# Designing a minibinder for protein N-terminal glutamine amidohydrolase

Our target is protein N-terminal glutamine amidohydrolase: MNEESASSEYKVITPSGNQCVYTSCYCEENVWKLCEYIKNQRHCPLEEVYAVFISNERKKIPIWKQKSSRGDEPVIWDYHVILLHASKQGPSFIYDLDTILPFPCSLDVYSMEAFQSDKHLKPAYWRKLRVIPGDTYLKEFASDRSHMKDSDGNWRMPPPAYPCLETPESKMNLDDFICMDPRVGYGEVYSLSDFVKHFGVK

We start from this minibinder: DERREEAREDIRELERLLDEIARELRRGRRRRASPLLSFAFQIFRRLFRPGYENNPQVRKLFQRFEELMKEAKQ

Backbone model:
């Protein structure tokens, strides 16, 4: 039976990748806007959606298959932000607006192709992942974009066209999301292997 | 010292990357240069955090980066 209206079998939860709200170098805000879209469209429970901050103590995390990659080399991010859709009853999907992989990409493929393994990397490059529920991210995240301005107040990279994201409690807490100390900030912090194990097997 | 070596590696990668961006822009390939500009900025962010933004070599590279950004818009 073919159902035309949205239902549990309808799996599209975002615009196509090239139609998402996107500002280069503002990955945390791109994912915030993606969470906002998903909440407003109600195509899936927001409880199944997570913002994922990827970083480490040294702010050197390799990710392969990025639009800015040079050939087969990884991009070494200081931090990167992606969206995870982890449904109860099926595979998990990654939404990375800066990847050349599909949008969305299954977690298995993204893990194998974009993350690869930490075991062949020096410990300074091992990836940690902060996984924040989508509703928490929308409620708590704030940025005054001060990290993107020089000492004279000039933009280092063009900002998003929409106003800064703020909450009643804060105008800037980006560092609490980038930090991989589990005692700081929101959500849960995983090693790469634990992240893939936790979300990749249902 | 490991941190100083990491900064030297970042500076070398920036030099390579800015050269490549300049070449792509000279060839009229703005769409190919745009992701490379984003990548270059990520490296600058790593250098700015420990205070390298006042380092003369880093400031010179960032001035060059800003010029390339302007060229990419035109």
């Amino acid at each position: 039976m073919n159902e035309e209206s949205a239902s549990s079998e309808y799996k599209v939860i975002t615009p196509s990748g090239n139609q998402c709200v996107y500002t280069s170098c503002y990955c945390e805000e791109n994912v915030w806007k993606l969470c906002e879209y998903i909440k407003n469209q109600r195509h899936c429970p927001l409880e199944e959606v997570y913002a994922v901050f990827i970083s480490n103590e040294r702010k050197k995390i390799p990710i392969w298959k990025q639009k800015s990659s040079r050939g087969d080399e990884p991009v070494i991010w200081d931090y990167h932000v992606i969206l995870l859709h982890a449904s109860k009853q099926g595979p998990s999907f990654i939404y990375d607006l800066d990847t050349i992989l599909p949008f969305p990409c299954s977690l298995d493929v993204y893990s194998m192709e974009a993350f690869q393994s930490d075991k062949h990397l020096k410990p300074a490059y091992w990836r940690k992942l902060r996984v924040i529920p989508g509703d928490t991210y929308l409620k708590e995240f704030a940025s005054d974009r001060s990290h993107m301005k020089d000492s004279d107040g000039n933009w280092r990279m063009p900002p998003p066209a929409y106003p800064c994201l703020e909450t009643p409690e804060s105008k800037m807490n980006l560092d609490d999301f980038i930090c991989m100390d589990p005692r700081v900030g929101y959500g849960e912090v995983y090693s790469l292997s634990d992240f893939v194990k936790h979300f990749g097997v249902k | 010292d490991e941190r100083r070596e990491e900064a030297r590696e970042d500076i070398r990668e920036l030099e390579r990357l800015l050269d490549e961006i300049a070449r792509e822009l000279r060839r009229g390939r703005r769409r190919r240069a745009s992701p490379l500009l984003s990548f270059a900025f990520q490296i600058f962010r790593r250098l700015f955090r420990p205070g390298y933004e006042n380092n003369p070599q880093v400031r010179k590279l960032f001035q060059r980066f800003e010029e390339l950004m302007k060229e990419a818009k035109q």

Every structure and binding outcome here comes from computer prediction, not from measurement.

## Helix 1 and its partners on helices 2 and 3

We begin with R16→W, and predicted binding is essentially unchanged. On helix 1 of the binder, R16 sits near the target's R70, positive charge beside positive charge. Tryptophan removes that repulsion and lies against R70, but elsewhere the binder's R45 stops packing against target D78. The starting design remains the parent sequence, the best so far, on which we build each variant.

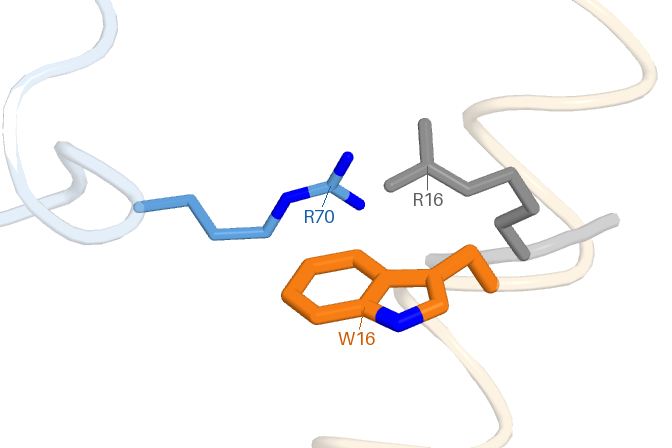
R16→W beside target R70, with the old side chain in gray, the new one in orange and the target in blue. The close-ups each come from a single predicted structure, whose polar contacts are dashed; the text counts only contacts that most of the models share.

With E13→Q + R46→I, predicted binding is weaker. The binder's E13 forms a salt bridge with target R70, though it also lies near the negative E73. R46, on helix 2, rests against target I76 and hydrogen-bonds to its backbone, which an isoleucine side chain cannot do. The variant has no reliable placement on the target, and either swap could be responsible.

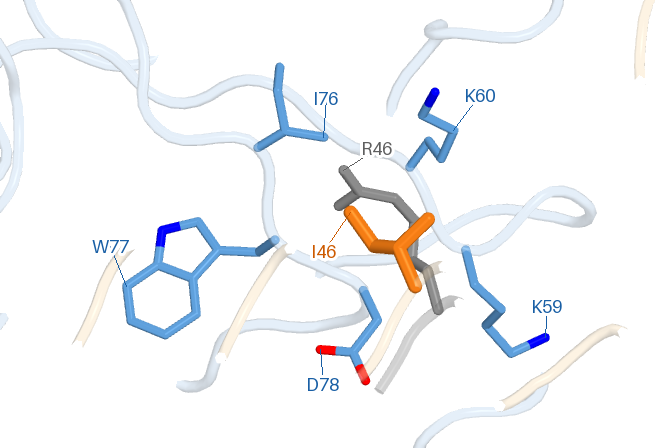
R46→I with target K59, K60, I76, W77 and D78.

R3→L + F62→V is predicted to be tolerated, and the parent sequence stays. The binder's R3 lies near the like-charged target R58, while F62, on helix 3, leans on target R156. Neither replacement keeps a consistent contact, and the salt bridge from binder E2 to R58 also disappears. These contacts seem dispensable, unless relief of the repulsion offsets their loss.

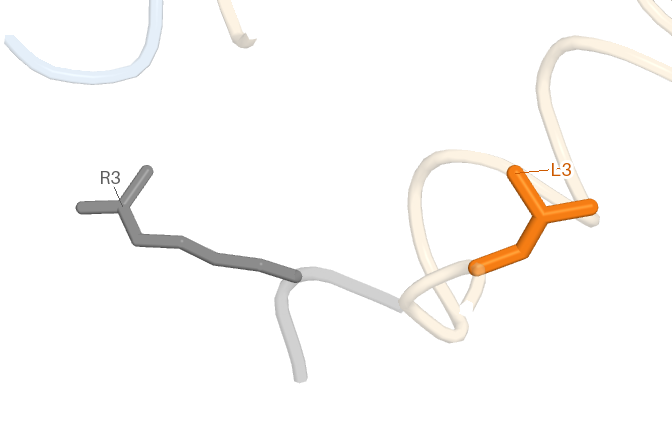
R3→L, with the old binder overlaid on the new pose and no target residue near enough to draw.

## Along the face of helix 2

L36→V + F48→R gives a poorer predicted binder. In the parent sequence, L36 only grazes target S68 and R70, whereas the ring of F48 lies against target R156. An arginine there would bring positive charge up to positive charge, a plausible cause. But the modelled arrangement is too uncertain to confirm this, and the valine may contribute.

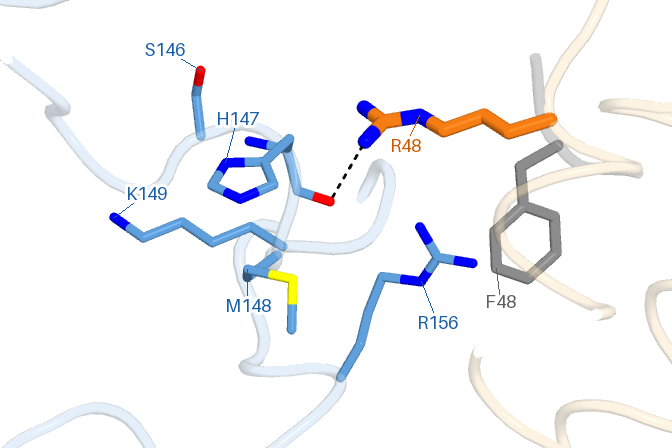
F48→R with target S146, H147, M148, K149 and R156.

Next, F41→M + R46→K is predicted to diminish binding. Both swaps look conservative, so consider what they remove. The binder's F41 nestles among target C25, M148, R156 and M157, and methionine lacks its flat, rigid ring. Lysine keeps the charge of R46 but has less reach toward the target's I76 backbone. No convincing complex emerges, and we cannot separate the two effects.

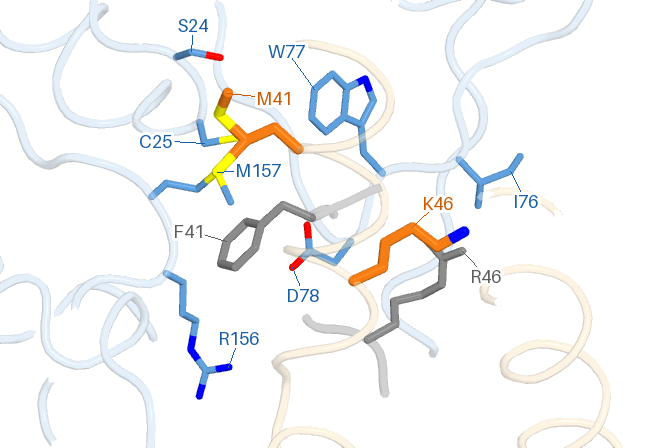
F41→M + R46→K with target S24, C25, I76, W77, D78, R156 and M157.

Predicted binding is also reduced by E13→S + R45→E. Serine gives up the charge with which binder E13 pairs with target R70. The binder's R45 lies against target D78 and Y79 and forms a salt bridge with D78, so glutamate would turn attraction into repulsion. That is an inference from the old contacts, since this variant's position on the target is unresolved.

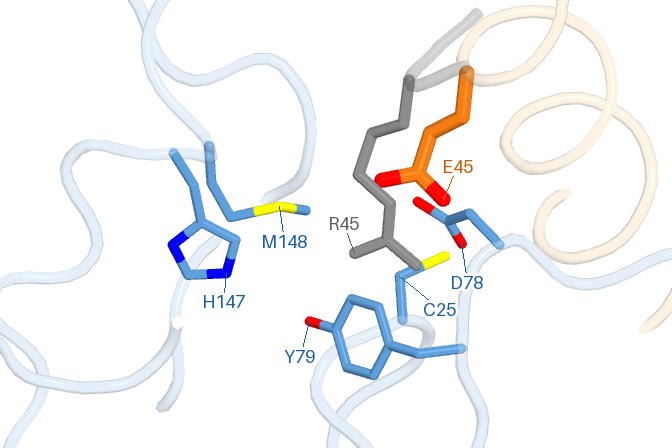
R45→E with target C25, D78, Y79, H147 and M148.

E20→D + P35→Q makes a better predicted binder, and it becomes the parent sequence. On helix 1, the shorter D20 keeps the salt bridge to target R70. On helix 2, P35 touches target K67 and S68, while Q35 touches only K67. Nearby, the binder's R32 now hydrogen-bonds to the backbone of target K67 and S69. Replacing the rigid proline may let this stretch settle against the target loop, though neither swap is tested alone.

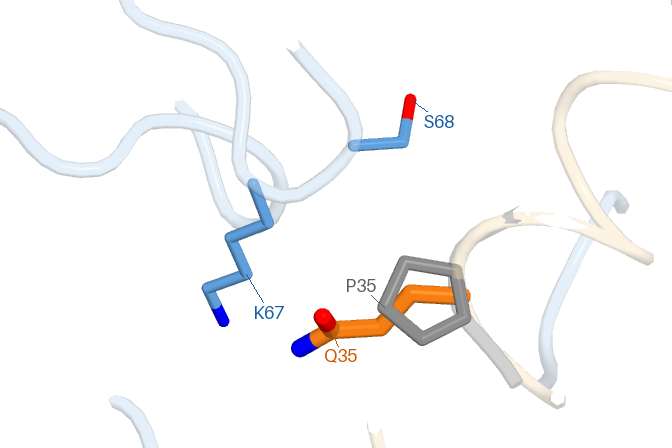
P35→Q with target K67 and S68.

For D10→R + F41→L, predicted binding is much weaker. The binder's D10 just brushes target K60, and arginine would put a like charge near that lysine. Leucine keeps position 41 hydrophobic but offers less surface to target C25, M148, R156 and M157. The complex cannot be placed with confidence. As with methionine, losing the ring is a reasonable suspect, although the charge reversal may matter too.

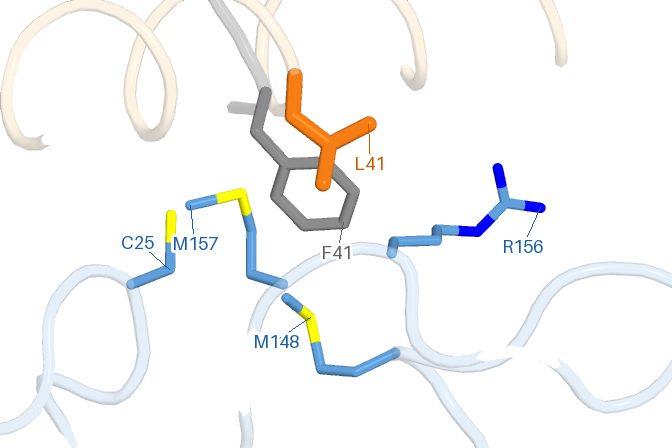
F41→L with target C25, M148, R156 and M157.

## Around the target's M157 and K60

M69→H leaves predicted binding about where it is. On helix 3 of the binder, M69 rests on target M157. Histidine keeps that contact and also reaches target P158, so this site appears to accept a more polar ring without rewarding it. We keep methionine.

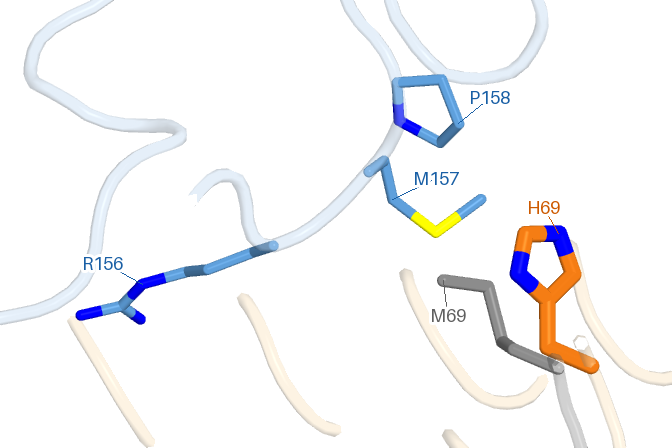
M69→H with target R156, M157 and P158.

E9→Q is predicted to be tolerated as well. In the present parent sequence, E9 on helix 1 forms a salt bridge with target K60, while neutral glutamine merely skims target K60 and Y125. The bridge evidently adds little, perhaps because water competes well for surface charges. The swap is not carried forward.

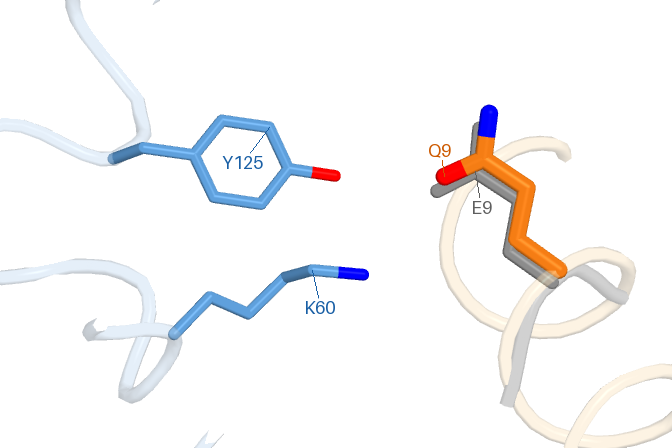
E9→Q with target K60 and Y125.

E2→R + R46→K is predicted to be highly damaging. The binder's E2 pairs with target R58, an attraction that arginine would reverse. In this parent sequence, R46 lies along target K59 and K60 and hydrogen-bonds to the backbone of both K59 and I76. Its broad guanidinium group can span acceptors in a way lysine's amine may not. With no trustworthy model of the complex, both swaps remain suspects.

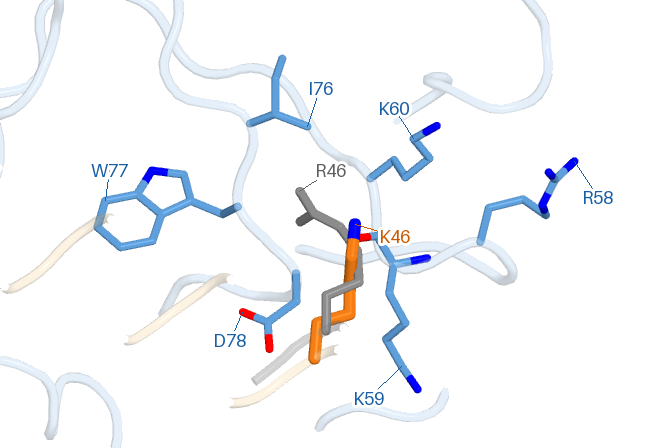
R46→K with target R58, K59, K60, I76, W77 and D78.

## The middle of helix 2

With S38→Q + F48→W, predicted binding is much stronger, and both swaps enter the parent sequence. The binder's small S38 hydrogen-bonds only to target S24. Glutamine reaches farther, and its amide both donates and accepts hydrogen bonds. It engages target Y22, S24, S68, D98 and the backbone of C25, while packing against C25 and W77.

The binder's Q42 also gains hydrogen bonds to the backbone of target I76 and D78, and W48 keeps an aromatic face on target R156. The new polar network is a tempting explanation, but the larger ring may share the credit.

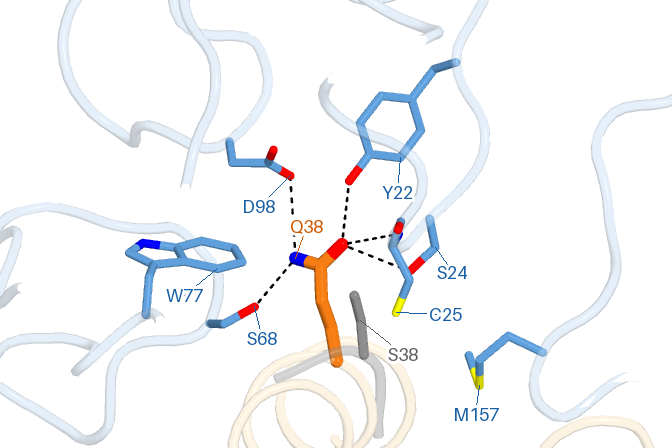
S38→Q with target Y22, S24, C25, S68, W77, D98 and M157.

Next door, F39→N is predicted to boost binding, and we carry it forward. The binder's F39 simply packs against target V75. Asparagine still touches V75, and it also rests against target S68 and hydrogen-bonds to its backbone. The gain comes even though binder Q38 lets go of target S24. This single swap suggests that a compact polar group suits the edge of this loop better than a bulky ring.

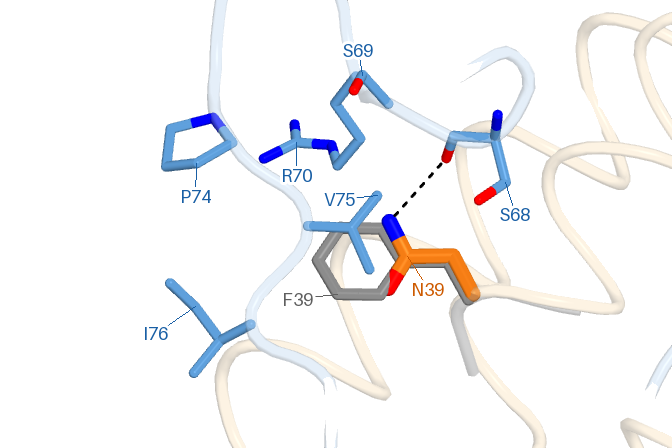
F39→N with target S68, S69, R70, P74, V75 and I76.

## The flanks of the interface

Predicted binding is effectively unchanged by R45→K + F62→W, so the parent sequence stands. The binder's K45 keeps the salt bridge to target D78 but no longer packs against Y79, and W62 leans on target R156 as phenylalanine does. Binder Q38 regains target S24 and packs against S68, while Q38 and Q42 lose their bonds to the target's C25 and I76 backbones, respectively. Set beside the glutamate variant, this suggests that positive charge is what position 45 chiefly needs.

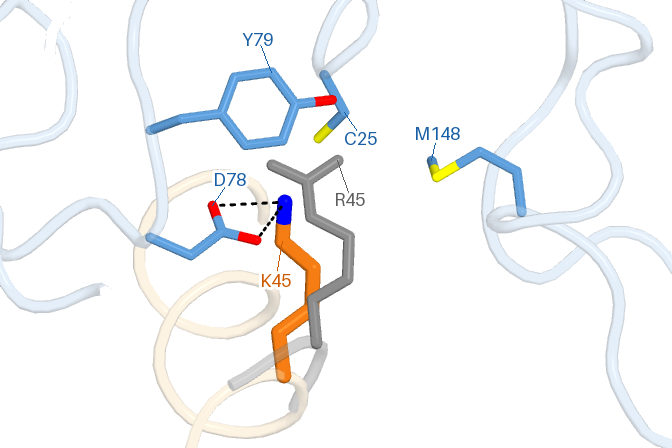
R45→K with target C25, D78, Y79 and M148.

E13→I + F65→D yields weaker predicted binding. Isoleucine gives up the binder's salt bridge to target R70, and aspartate replaces the helix 3 ring that covers target M157. Neither new residue holds on to the target. Although binder R46 gains packing against target I76, Q38 loses its hold on target W77 and the C25 backbone, and Q42 loses its bond to the I76 backbone. Changes on the flanks seem able to loosen the center.

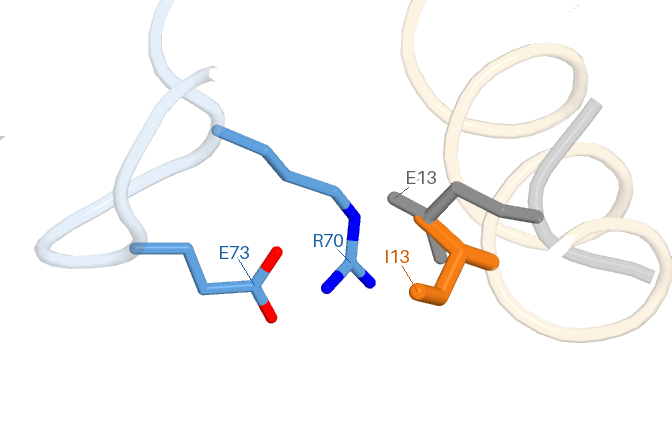
E13→I with target R70 and E73.

R32→Q + F62→G is predicted to be damaging. The binder's R32 hydrogen-bonds to the backbone of target K67 and S69, and F62 touches target R156, but neither replacement maintains a contact. Binder Q38 also loses its bonds to target Y22 and the C25 backbone. Since an earlier variant tolerates valine at 62, losing the R156 contact is an unlikely full explanation. The missing arginine may matter, or glycine may destabilize helix 3.

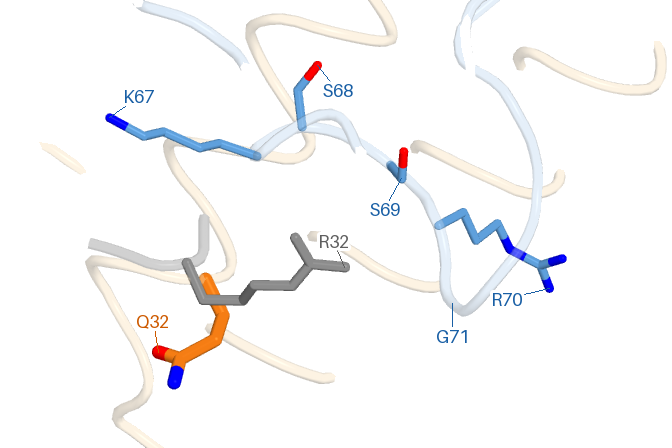
R32→Q with target K67, S68, S69, R70 and G71.

## What this target wants

The best design carries E20→D + P35→Q + S38→Q + F39→N + F48→W, and its predicted binding is far stronger than that of the starting design, with a confidently modelled interface.

Its sequence is: DERREEAREDIRELERLLDDIARELRRGRRRRASQLLQNAFQIFRRLWRPGYENNPQVRKLFQRFEELMKEAKQ

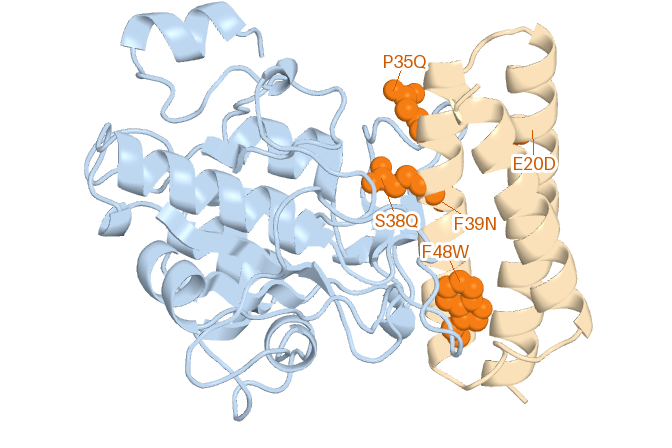
The whole final complex, with the target in pale blue, the binder in pale orange and the side chains that differ from the start as orange spheres.

The predictions favor a binder whose helix 2 carries the interface, largely through hydrogen bonds to the target's backbone. That means glutamine at 38 reaching target Y22, C25 and D98, asparagine at 39 against target S68, and glutamine at 42 along target I76 to D78. Binder arginines at 32 and 46 grip the backbone on either side, and glutamine at 35 rests on target K67.

They also favor aromatic rings around target R156 and M157, with phenylalanine at binder positions 41 and 65 and tryptophan at 48. Charges should complement the target, with arginine or lysine at 45 for target D78, and acids at 13 and 20 for target R70. Binder positions 3, 9, 16, 62 and 69 appear more forgiving, though glycine at 62 is suspect.

The predictions discourage replacing the binder's E13, F41 or R46, even conservatively, since every variant that does so is a poorer predicted binder. They likewise discourage placing like charges against target R58, K60, D78 or R156, or an acid at binder position 65. Each of these warnings comes from paired swaps, so the part played by any one position remains an inference.